# Side-chain swaps in a nanobody against a CoA-binding protein

The target is a CoA-binding protein from Actinomycetota, possibly just one domain of it.

Target sequence: MLDLVKDKRIKVAIIGATNNSSKYGYKIYKNLLSKGYSVTPINPKETIIEGIETIPSVLEMSSKPNIIDFVVPPSIALSEAKLLEENGYNNFWFQPGSESDALIKYLENTNLNYVINQCIMVETESVK

Starting nanobody: EVQLVESGGGLVQAGGSLRLSCVASGIILSGRQMAWYRQPPGNERDWVATIRGDRLYYADSVKGRFTVSRDNAKNTLYLQMNSLEPEDTATYYCWDAKENIWGQGTLVTVSS

The site spans helix residues such as Leu33 and Ser34, strand residues such as Val39 and Thr40, and loops that include Glu50 to Glu53. Numbering is sequential along each chain, with no antibody scheme.

All structures and outcomes here come from a prediction model, and no binding was measured. Each candidate carries one swap in the nanobody and is compared with the incumbent, the best design so far.

## Q33L

Q33L is disfavored by the calculation. In CDR1, Gln33 lies against target Ile52 and Glu53 and hydrogen-bonds to the Glu53 backbone. Leucine cannot make that bond, which may be why the model fails to place this candidate reliably.

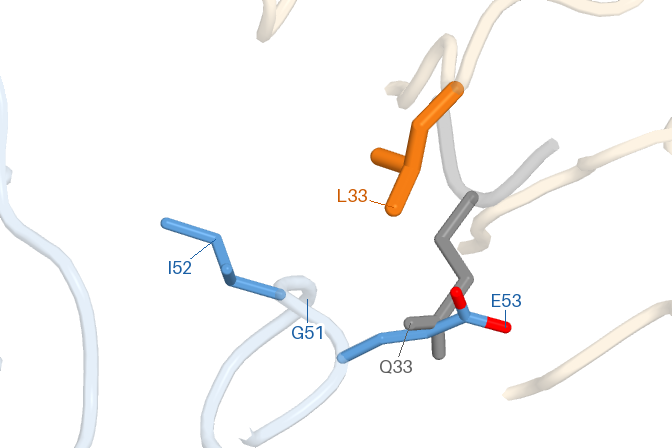
Q33L beside target Gly51, Ile52 and Glu53, with the old side chain gray, the new one orange and target residues blue. Dashes in these pictures mark polar contacts in a single prediction; the text goes by what most predictions agree on, which may be fewer bonds.

## I101D

I101D scores below the incumbent. Ile101, in CDR3, only grazes target Lys11. Aspartate might seem a natural partner for lysine, but no dependable binding mode emerges, and the contacts do not say why.

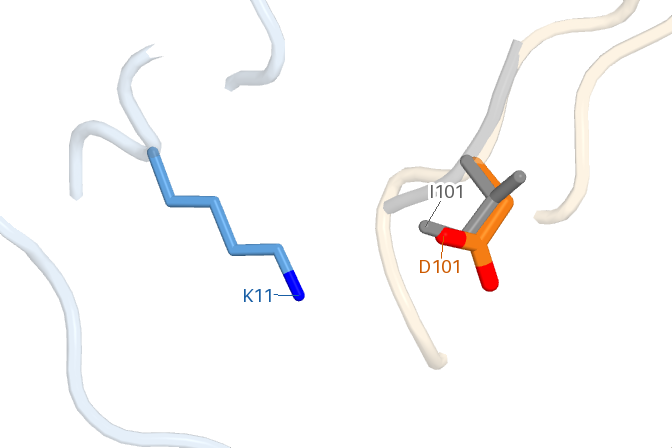
I101D laid onto the earlier pose, near target Lys11.

## Y57I

Predicted affinity falls with Y57I. The ring of CDR2's Tyr57 rests on target Gly51, where the absent side chain leaves backbone exposed. Branched isoleucine probably covers that surface less well, and its complex is uncertain.

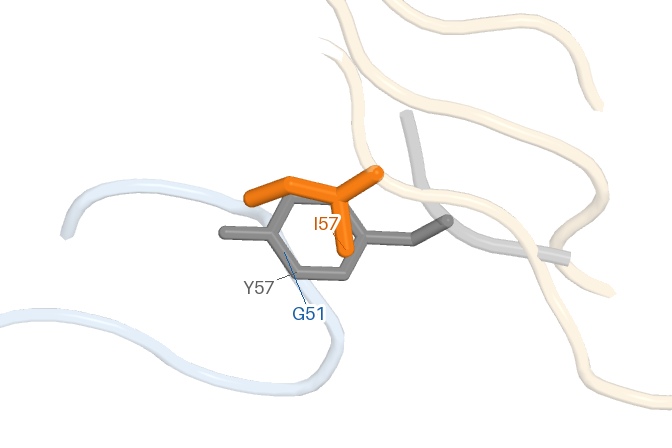
Y57I next to target Gly51.

## T50D

T50D comes out behind in the prediction, with no trustworthy pose. Thr50 of CDR2 hydrogen-bonds to the backbone of target Glu50 and sits against Gly51 and Ile52. A negative charge is plausibly costly in this snug spot near a glutamate.

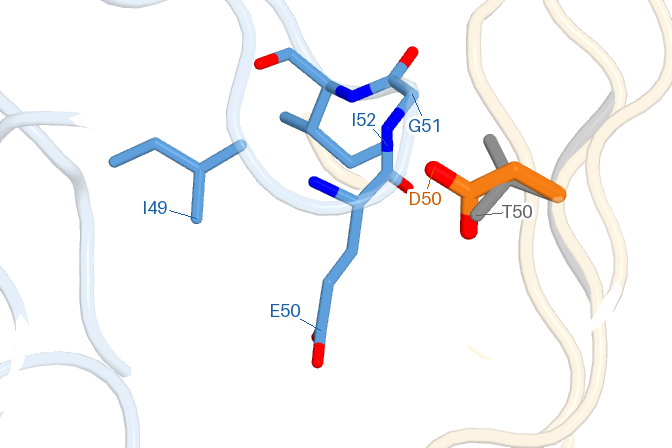
T50D laid onto the earlier pose, with target Ile49 to Ile52.

## K98G

The calculation disfavors K98G and cannot settle on a pose. Lys98, in CDR3, merely brushes target Ser62, so lost contact explains little. Glycine may make the loop too flexible here.

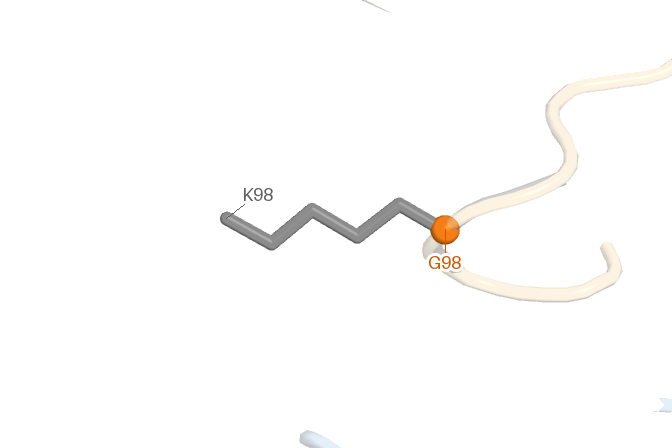
K98G laid onto the earlier pose, with no target residue close enough to draw.

## N100G

N100G scores far above the incumbent and replaces it. CDR3's Asn100 lies against target Ser38 and Val39 and hydrogen-bonds to both and to Thr40. Glycine keeps only the bond from its own backbone to Ser38.

However, binder Glu99 gains a salt bridge and a backbone hydrogen bond to target Lys11, and binder Trp102 bonds to the backbone of target Gly36. Removing the side chain seems to let the loop settle more favorably.

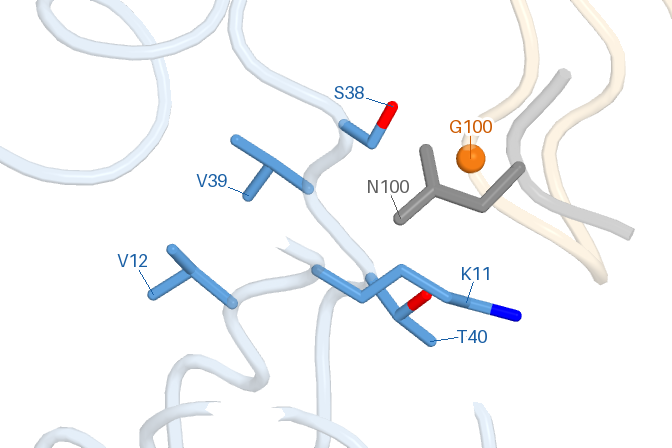
N100G among target Lys11, Val12, Ser38, Val39 and Thr40.

## Y57H

Y57H comes out behind the new incumbent. Histidine rests on target Gly51 just as tyrosine does, so the contacts offer no clear cause. The smaller, more polar ring may be a poorer cover.

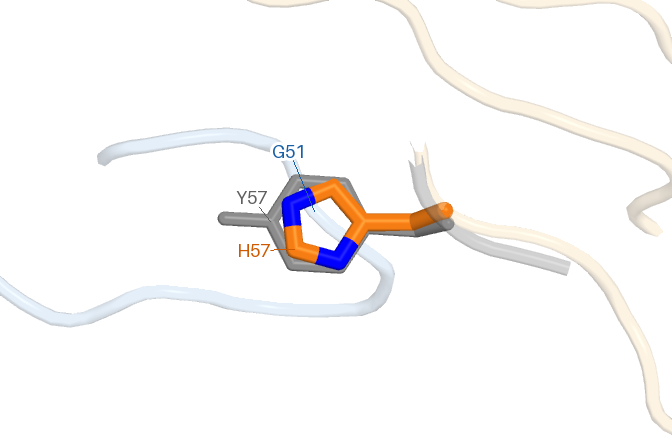
Y57H next to target Gly51.

## Y57R

Y57R also lowers predicted affinity. Arginine still meets target Gly51 and adds a salt bridge to Glu53. Amid other shifts, binder Thr50 trades its bond to the target Glu50 backbone for one to Gly51 and no longer nestles against that glycine. An exposed charge pair apparently cannot replace the tyrosine ring.

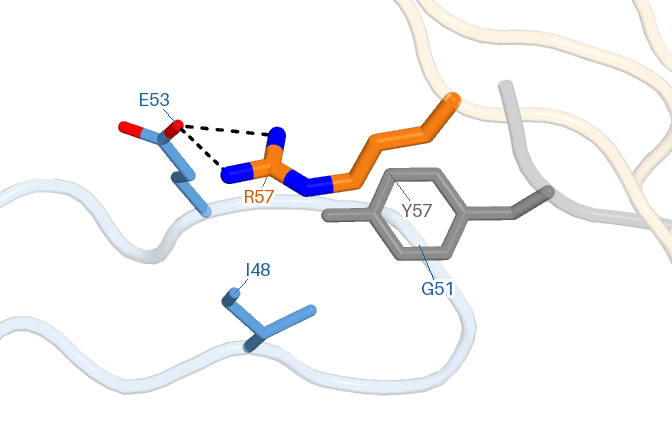
Y57R with target Ile48, Gly51 and Glu53.

## K98R

K98R scores level with the incumbent and is not kept. Lysine skims target Thr40, Ile55, Glu60 and Ser62, while arginine skims Thr40 and Ser62. Both are long, positive and only loosely engaged.

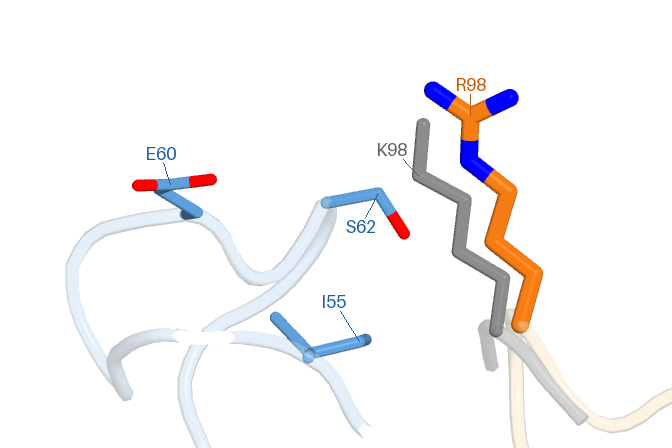
K98R near target Ile55, Glu60 and Ser62.

## R52L

R52L is disfavored in the prediction. In the incumbent, CDR2's Arg52 hydrogen-bonds to the backbone of target Gly51. Leucine instead leans on target Glu53, offering neither a donor nor a positive charge to an acidic loop that likely prefers both.

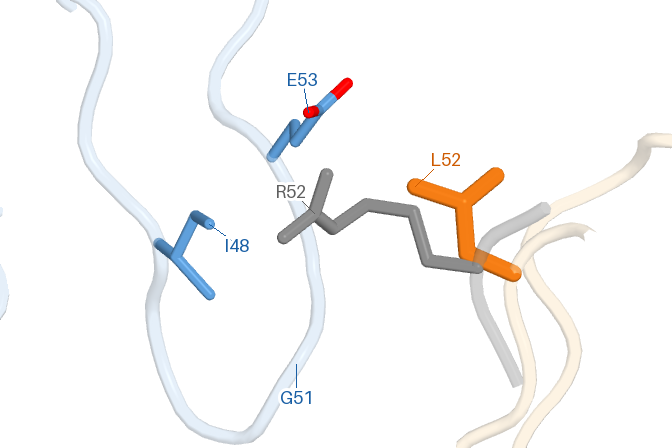
R52L with target Ile48, Gly51 and Glu53.

## Q33N

Predicted affinity falls sharply with Q33N. Asparagine keeps the amide but is one carbon shorter. It loses the bond to the target Glu53 backbone and hardly reaches Ile52 or Glu53. Taken with Q33L, this suggests that both length and polarity matter.

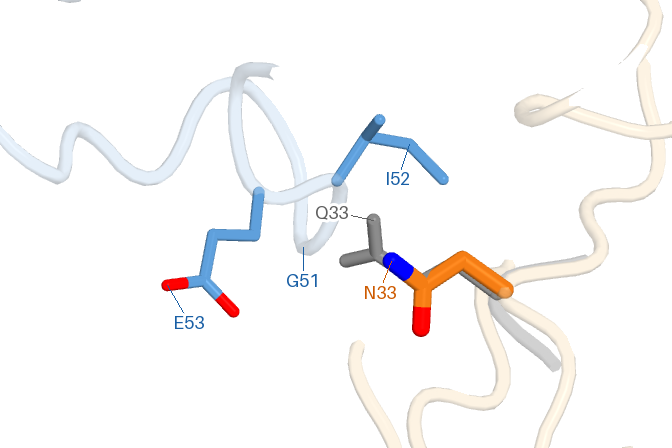
Q33N beside target Gly51, Ile52 and Glu53.

## A97V

A97V comes out ahead in the prediction and becomes the incumbent. In CDR3, Ala97 touches target Ile52, whereas valine reaches Ile55 and bonds through its backbone to Thr40. The larger nonpolar group probably fills the space better.

Binder Arg32 gains a bond to target Ser62 and binder Tyr37 meets target Ile52, although some contacts with Ser34 and Ile52 are lost.

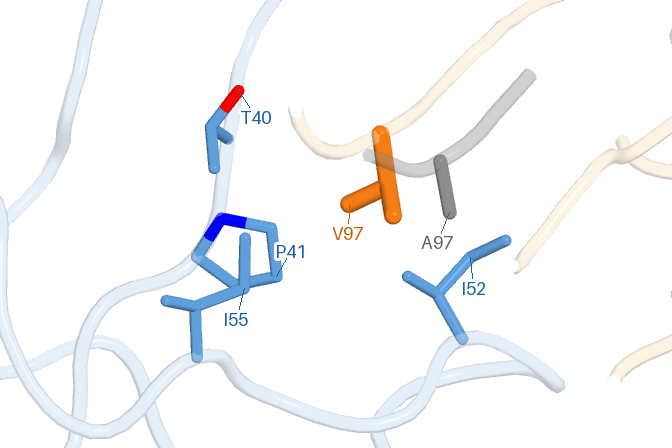
A97V among target Thr40, Pro41, Ile52 and Ile55.

## M34T

M34T is favored by the calculation and is carried forward. Neither methionine nor threonine at this CDR1 position has a lasting target contact, yet binder Glu99 gains a backbone bond to target Ser63. The effect is presumably indirect, perhaps through the nanobody's internal packing.

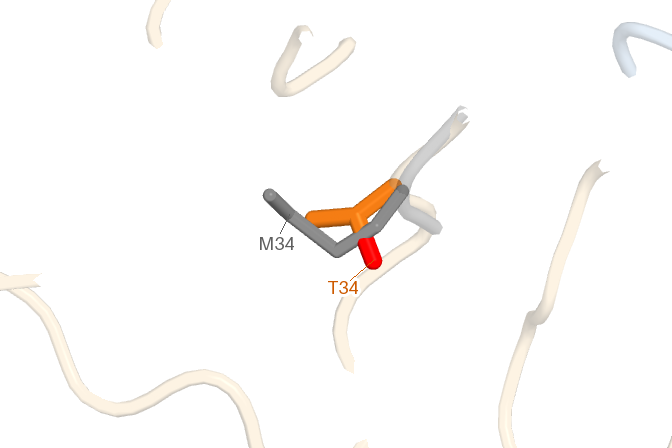
M34T, with no target residue close enough to draw.

## W95Y

W95Y scores far below the incumbent. CDR3's Trp95 hydrogen-bonds to target Ser38 and spreads over Val39, Thr40 and Ile52. Tyrosine instead meets target Leu33 and bonds to the Val39 backbone, while binder Val97 loses target Ile55. A single ring seems unable to span the same surface.

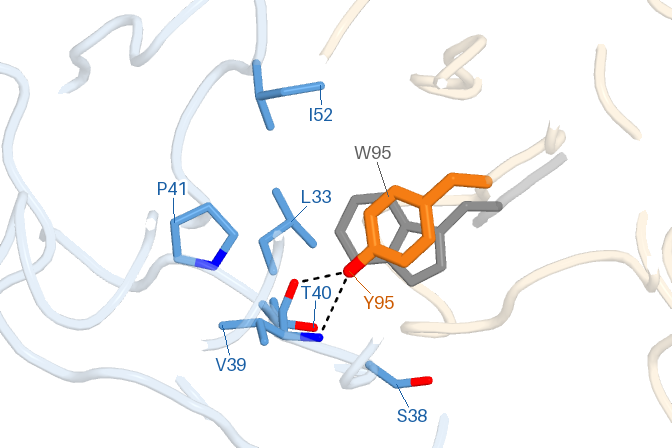
W95Y with target Leu33, Ser38 to Pro41, and Ile52.

## W95N

W95N likewise comes out far behind. Asparagine holds no stable target contact, binder Glu99 loses target Ser63, and binder Trp102 loses its bond to target Gly36. Other nanobody residues close on target Ile52, but apparently cannot make up for the missing indole.

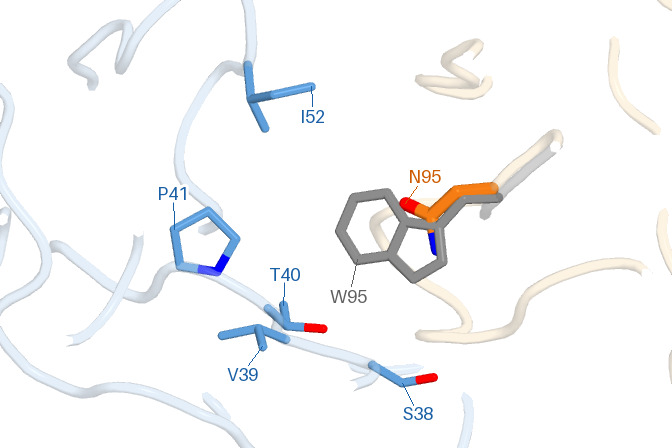
W95N with target Ser38 to Pro41 and Ile52.

## V97Q

The calculation strongly disfavors V97Q. Glutamine bonds to the backbone of target Glu53 but gives up valine's contacts with Thr40 and Ile55. Binder Trp95 and Lys98 also lose target Val39 and Ile55, respectively. A long polar side chain seems to disturb this nonpolar patch.

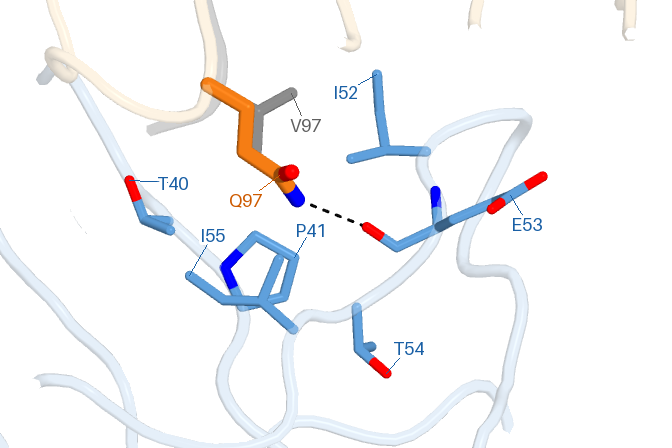
V97Q with target Thr40, Pro41 and Ile52 to Ile55.

## K98L

K98L leaves predicted affinity about unchanged, so the incumbent stays. By now Lys98 lies against target Ile55 and Glu60 and pairs backbone to backbone with Ser62. Leucine keeps Ile55 and the pairing while losing Glu60, which suggests that the charge is dispensable.

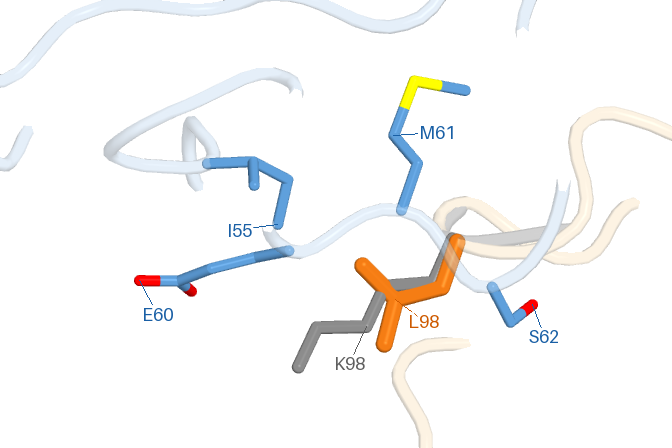
K98L with target Ile55, Glu60, Met61 and Ser62.

## V97A

Reverting with V97A scores far below the incumbent. Alanine keeps the backbone bond to target Thr40 but touches Ile52 in place of Ile55. Binder Arg32, Tyr37 and Trp95 lose target Ser62, Ile52 and Val39, respectively. Since the Thr40 bond survives, valine's bulk is the likelier source of its advantage.

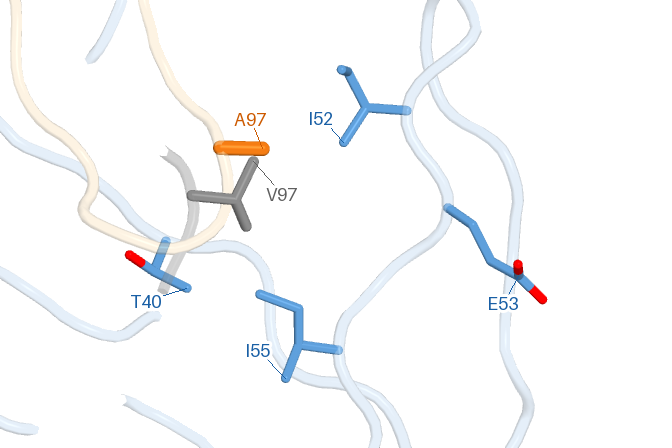
V97A with target Thr40, Ile52, Glu53 and Ile55.

## What the predictions favor at this site

The best design is M34T+A97V+N100G, which scores far above the start and has a confidently modelled interface.

Final nanobody: EVQLVESGGGLVQAGGSLRLSCVASGIILSGRQTAWYRQPPGNERDWVATIRGDRLYYADSVKGRFTVSRDNAKNTLYLQMNSLEPEDTATYYCWDVKEGIWGQGTLVTVSS

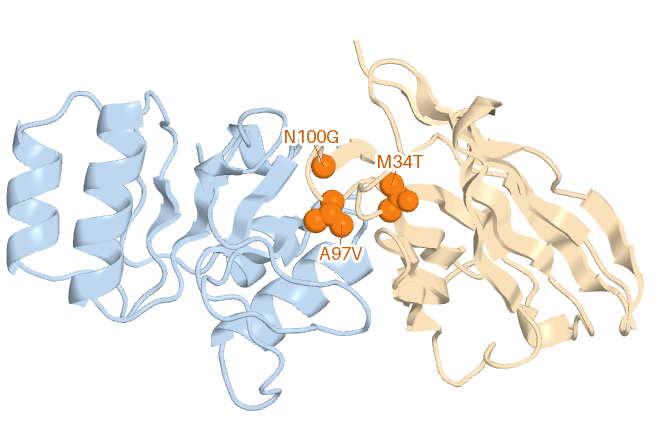
The final complex, with the target pale blue, the nanobody pale orange and the changed side chains as orange spheres.

CDR3 appears to carry much of the interface. The predictions favor tryptophan at binder position 95, covering target Val39, Thr40 and Ile52, and compact, nonpolar valine at 97 against target Ile55. Glycine at 100 seems to let binder Glu99 pair with target Lys11. Position 98 accepts lysine, arginine or leucine, and threonine is preferred to methionine at 34, away from the target.

Along the target's Glu50 to Glu53 loop, the calculation favors glutamine at binder position 33 to reach the backbone, neutral threonine at 50, arginine at 52 facing the acidic surface, and tyrosine at 57 over target Gly51.

The predictions argue against shrinking binder positions 33, 95 or 97, and against leucine at 33 or 52, glutamine at 97, aspartate at 50 or 101, and glycine at 98. An added hydrogen bond or salt bridge is no guarantee of higher predicted affinity here, and how the loops fit as a whole seems to matter more.